Client: The target is a recombinase family protein from Bacillaceae: MFRQLKLAVGYIRTASLETDVENIVRLKQERISRYCTTRSILIEEIIVDRGSSGLSPLVMRIGGGMLIDYIMKGETDCIVVHHLFELSRDIEELHCLLKIFKEKGITLIDLSILDSEKML

The starting nanobody is: EVQLVESGGGLVQPGGSLRLSCAASGFTFDESYIAWFRQAPGKEREGVSGIFIGLGLTYYADSVKGRFTISSDNAKNTVYLQMNSLRPEDTAVYYCARIVFHGRRGEPPTATTYWGKGTLVTVSS

Structure prediction before any mutation:
């Protein structure tokens, strides 16, 4: 590629397939897009896992598996989520994922933390 | 051409152990997601365990956690499932599978699954 831009994959998980869920997904996609655009980060993909299985491990969701596949193949520089718990509610899984991100040089951007840290 | 050949199934007493092997060829092993599924008579096929080879990241179904261990030997392009403390409800045909993810902007993620032929595990007194 001619570009040397930082590459990102966004990840969104919802617990419902109702029409209100699609409006929530659209707003989350827009927030990820605004964050990346203002920082010259190129979004490769925004992966959305639609469903009710908030207790399923990330690797067992089709979108979650695809996210891990991006990481395994070295195809992204950062991951953008609205909240860390969209990746997993299992603390052991989260610790494992964070270790992998660090080992692969993946920057994790949790937009909920950035919002709370902007208290000027 | 993707090929997955399972072996190691058999008859075992409750509390016993078996080790299943999945010999893989026809794809880049180190960049693969390989999983074990099982299907008991009259039931739907269910996921048992999986491994993202390049990361060593593993998953286990709740029903097998602590009893089963998935591993790989990358030099032999082989994935193993060590099954300990076997129970009659573990009786099933066990399948090795390679899962390949697909996705484009604006499309839901999808996956293609390449199945092995299966190996029978029977746990009986």

Consultant: All structures and outcomes here are computed predictions, untested by experiment.

Client: Numbering each chain sequentially, what does the binder substitution G54A do? This CDR2 glycine only grazes target M72.

Consultant: The modelled interface deteriorates sharply, leaving no reliable binding pose. So faint a contact cannot explain that; perhaps the loop needs a backbone shape that alanine disfavors.

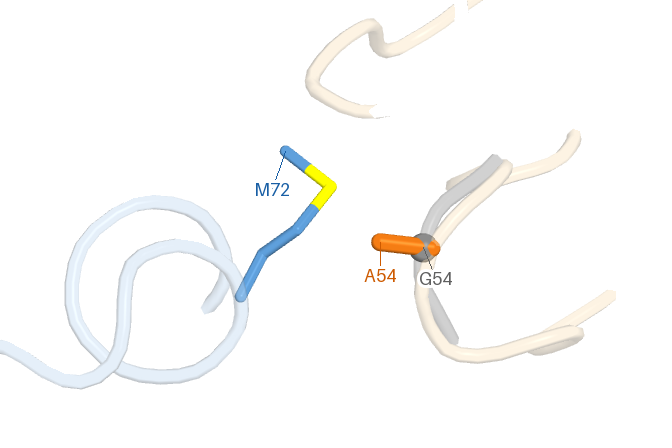
G54A beside target M72, with the old side chain gray, the new one orange and target residues blue. The close-ups each come from a single predicted structure, whose polar contacts are dashed; the text counts only contacts that most of the models share.

Client: What about F101H in CDR3? The phenylalanine rests against target I62, G65, M66 and D69.

Consultant: There is a large deterioration, and the binder cannot be placed with confidence. Histidine is probably too small and polar for this mostly nonpolar helical patch.

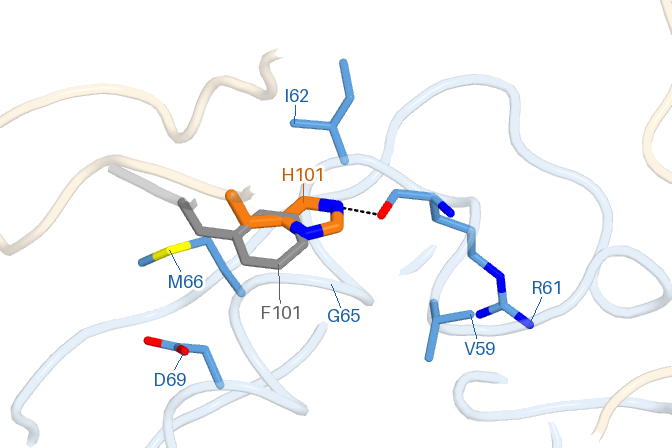
F101H with target I62, G65, M66 and D69.

Client: And P109L, where the CDR3 proline meets target I62, G63 and M66?

Consultant: The modelled interface deteriorates. Leucine keeps I62 and M66 but loses G63, although binder R104 gains packing with target Y70 and salt bridges to D69 and E75. Proline's compact ring may fit this spot better.

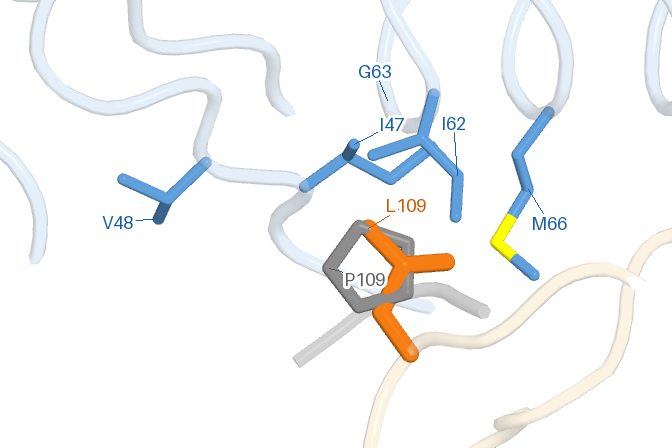
P109L with target I62, G63 and M66.

Client: What if F101I replaces the ring lying on target I62, G65, M66 and D69?

Consultant: The modelled interface deteriorates greatly, with no dependable pose. Hydrophobicity alone seems insufficient, as branched isoleucine lacks a broad, flat face.

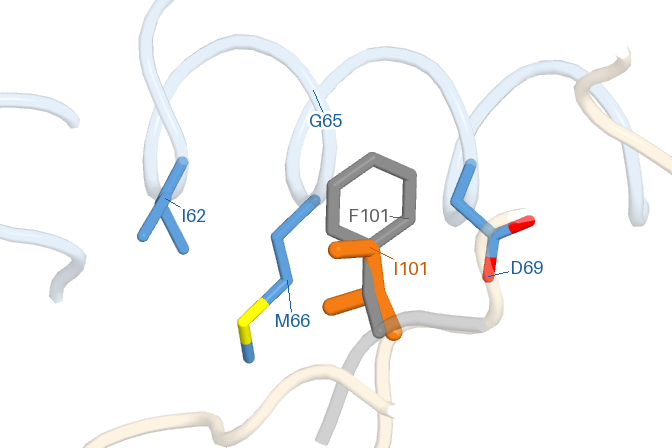
F101I laid onto the template's pose, with target I62, G65, M66 and D69.

Client: How do I53L and G54E fare together? Both original CDR2 residues just brush target M72.

Consultant: They bring a severe deterioration, and the pose becomes uncertain. Glutamate might strain the loop, or leucine alter its packing; their effects cannot be separated.

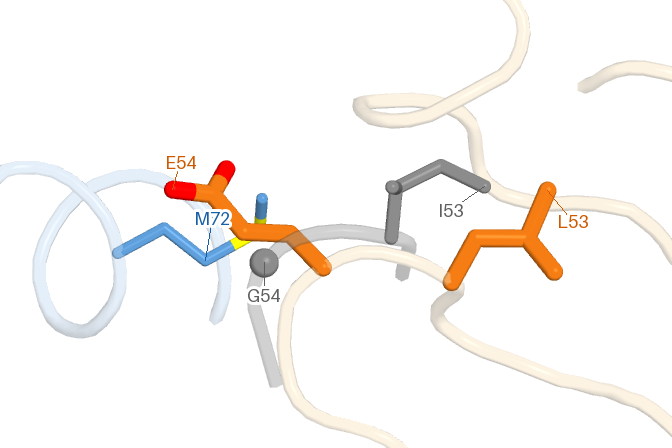
I53L and G54E near target M72.

Client: Suppose G54S, at the edge of target M72, accompanies F101L, over target I62, G65, M66 and D69?

Consultant: The modelled interface deteriorates heavily, with no trustworthy placement. Losing the aromatic ring could suffice, though serine may contribute.

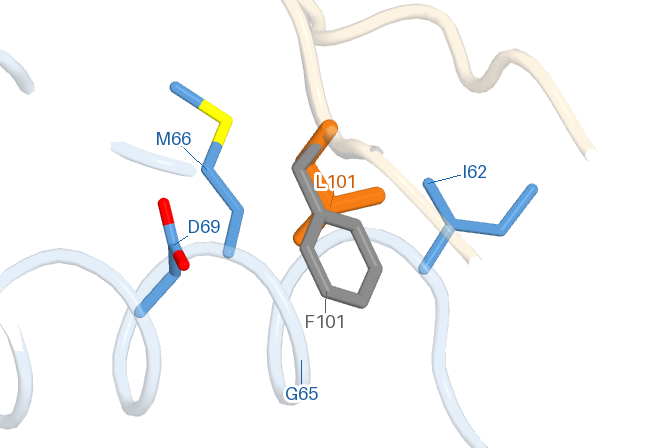
F101L laid onto the template's pose, with target I62, G65, M66 and D69.

Client: And F101L with F52I? Besides the same F101 contacts, this involves a CDR2 ring touching target V59, G65, I68 and M72.

Consultant: The deterioration is again large, and no convincing pose emerges. Removing both rings plausibly strips away central packing, but neither substitution can be blamed alone.

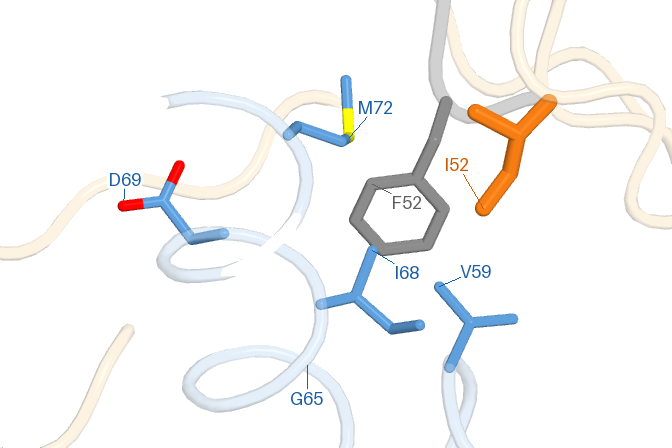
F52I with target V59, G65, I68 and M72.

Client: Binder L57, in CDR2, contacts target V59, I68 and I100. What does L57F do?

Consultant: The modelled interface deteriorates markedly, and the binder's position is unresolved. A bulky, rigid ring may not fit where leucine does.

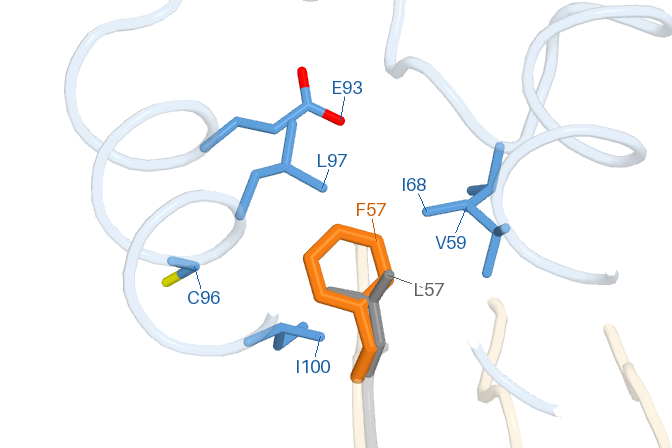
L57F with target V59, I68, C96 and I100.

Client: What about Y59I, where the CDR2 tyrosine covers target P57, V59 and M60?

Consultant: The modelled interface deteriorates, so the starting nanobody remains our template. Isoleucine retains V59 and M60 but misses P57, presumably through shorter reach.

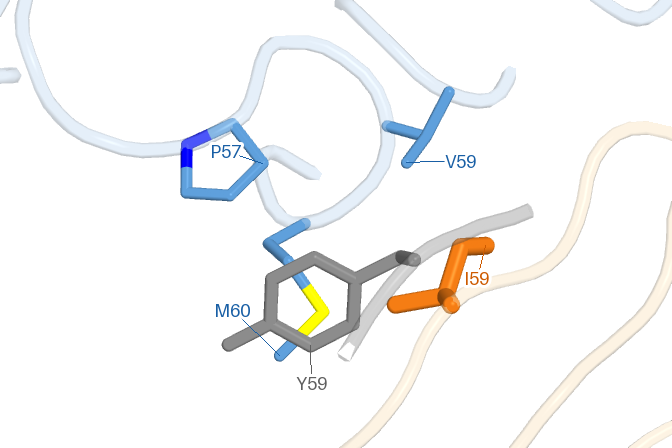
Y59I with target P57, V59 and M60.

Client: Take F52R with L57V. Both original residues contact target V59 and I68; the phenylalanine also meets G65 and M72, the leucine I100.

Consultant: This design deteriorates drastically and has no credible pose. Placing a charge among nonpolar residues and shortening the leucine could each be costly.

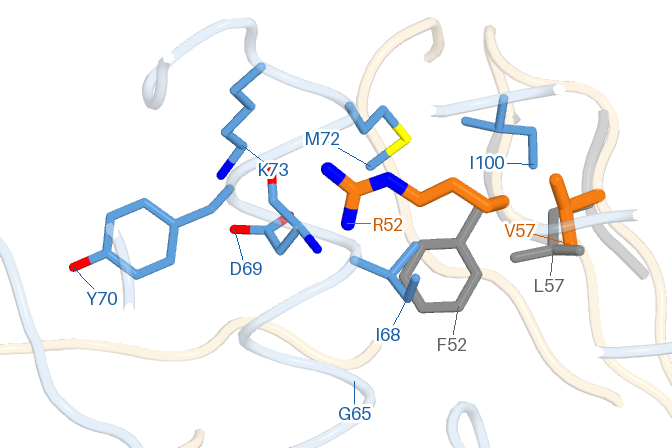
F52R and L57V laid onto the template's pose, with target G65, I68, M72 and I100.

Client: In CDR1, what about D30I with Y33N? Both original residues skim target M72, and the tyrosine also V59 and M60.

Consultant: The modelled interface improves, and this design becomes the template. Both new residues merely graze M72, so the contacts do not explain the gain, and either substitution could be responsible.

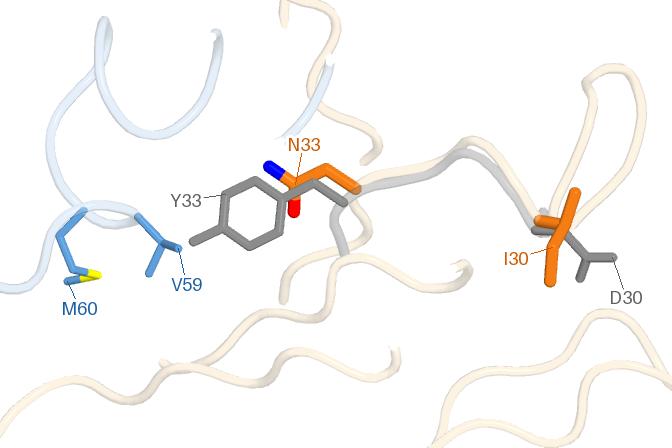
D30I and Y33N with target V59 and M60.

Client: How about H102I with P109H in CDR3? Here the histidine brushes target M66, while the proline sits against target I62 and G63.

Consultant: The modelled interface is essentially unchanged, so neither is kept. Binder I102 still brushes M66, while H109 hydrogen-bonds to target E45 and contacts I47 and M66. Binder R104 gains target Y70 and a salt bridge to E75. These additions may just offset proline's lost packing.

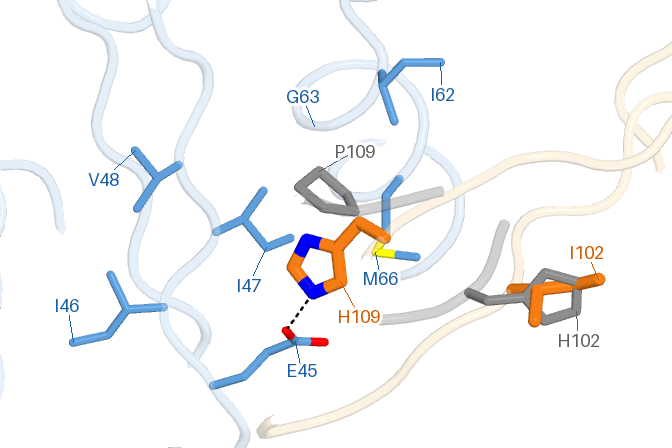
H102I and P109H with target E45, I47, I62, G63 and M66.

Client: And F101Y? In this template, the phenylalanine lies against target G65, M66 and D69.

Consultant: That improves the modelled interface and carries forward. Tyrosine touches the same residues, suggesting that the patch suits a six-membered aromatic ring. The contacts do not reveal why the hydroxyl helps.

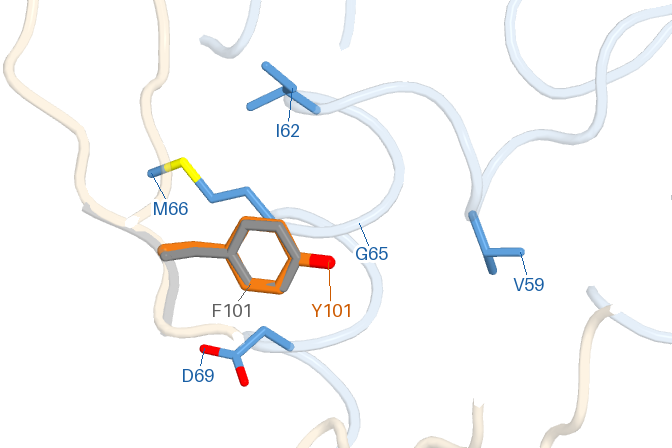
F101Y with target G65, M66 and D69.

Client: What does R105P do? This CDR3 arginine lightly touches target I43, E44 and E45.

Consultant: The modelled interface holds about level, and the template keeps arginine. Proline makes no lasting target contact, so this side chain probably contributes little.

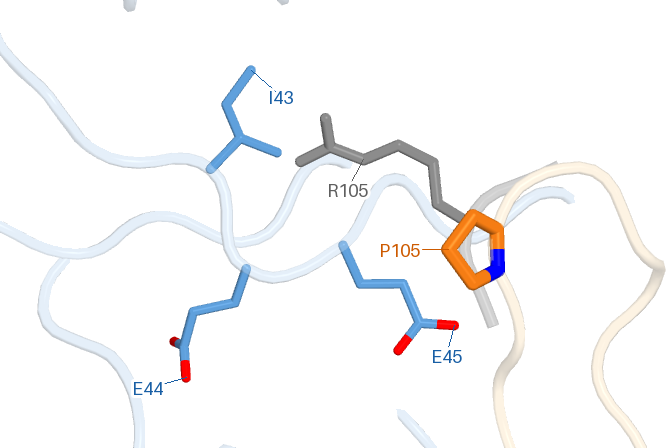
R105P near target I43, E44 and E45.

Client: What about F52R alone, replacing the ring against target V59, G65, I68 and M72?

Consultant: The modelled interface deteriorates sharply. Arginine keeps I68 and M72, hydrogen-bonds to the G65 backbone and forms a salt bridge with target D69, but loses V59. Elsewhere, binder Y59, K65 and Y101 gain contacts with target P57, D90 and V59 respectively, while binder E31 loses target K73. The new bonds apparently cannot repay burying a charge and losing the ring.

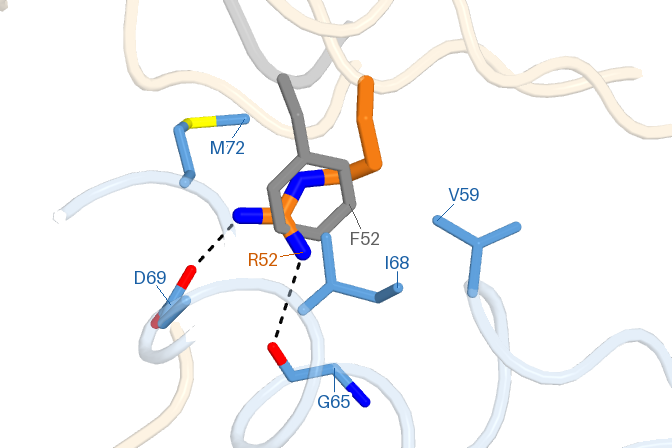
F52R with target V59, G65, I68, D69 and M72.

Client: And G103P, where the CDR3 glycine scarcely reaches target E45 and M66?

Consultant: The modelled interface improves, and proline joins the template. It rests on target Y70, while binder R104 gains a backbone hydrogen bond with target E45. Binder E107 now meets target V48 and forms a salt bridge with R50. Proline may stiffen the loop in a shape that presents these neighbors well.

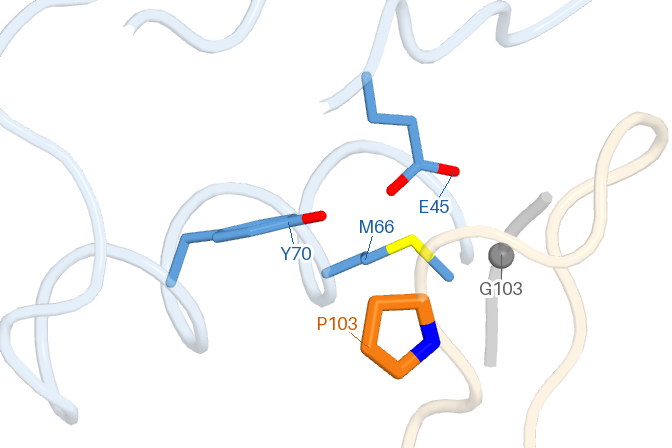
G103P with target E45, M66 and Y70.

Client: What happens with G54N, at the glycine grazing target M72?

Consultant: The modelled interface stays much the same, so glycine remains. Asparagine contacts M72 and hydrogen-bonds to its backbone; binder F52 gains target D69, and binder K65 forms a salt bridge with target D90. Asparagine adopts glycine-like backbone shapes more readily than alanine, which might explain its tolerance, although the template has also changed.

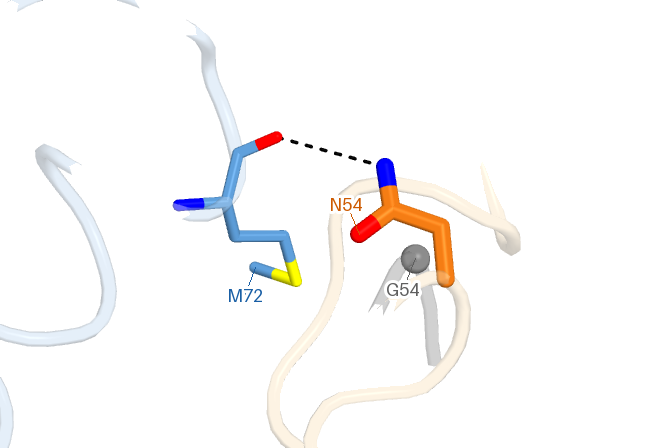
G54N beside target M72.

Client: Which design is best overall?

Consultant: The one carrying D30I, Y33N, F101Y and G103P, whose modelled interface is confidently placed and greatly improved over the start: EVQLVESGGGLVQPGGSLRLSCAASGFTFIESNIAWFRQAPGKEREGVSGIFIGLGLTYYADSVKGRFTISSDNAKNTVYLQMNSLRPEDTAVYYCARIVYHPRRGEPPTATTYWGKGTLVTVSS

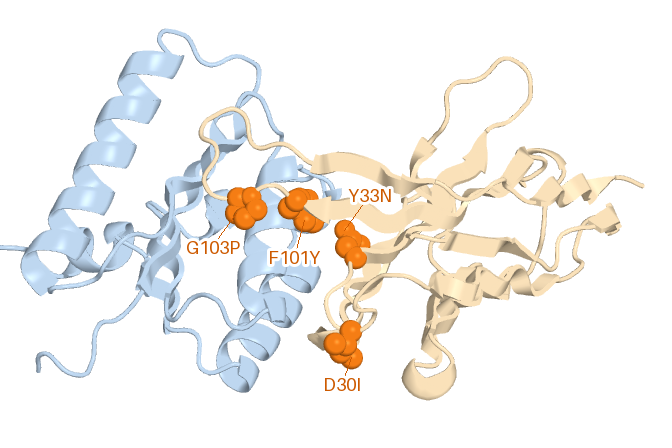
The final complex, with the target pale blue, the binder pale orange and the changed side chains as orange spheres.

Client: What does this target want from a binder?

Consultant: The predictions favor closely fitted nonpolar and aromatic side chains over its helices. In CDR2, that means phenylalanine at 52 against target V59, G65, I68 and M72, leucines at 55 and 57 beside target I100, and tyrosine at 59 over target V59 and M60.

In CDR3, they favor a six-membered aromatic ring at 101, preferably tyrosine, across target I62, G65, M66 and D69. Proline suits 103, against target Y70, and 109, against target I62, G63 and M66. Binder R104 adds hydrogen bonds to target E45 and Y70, and acidic E107 pairs with target R50. In CDR1, I30 and N33 are favored as a pair, for unclear reasons.

They disfavor arginine at binder position 52, histidine or an aliphatic residue at 101, phenylalanine at 57, isoleucine at 59 and leucine at 109. Position 54 looks safest as glycine or asparagine. Extra hydrogen bonds and salt bridges are not expected to make up for lost central packing.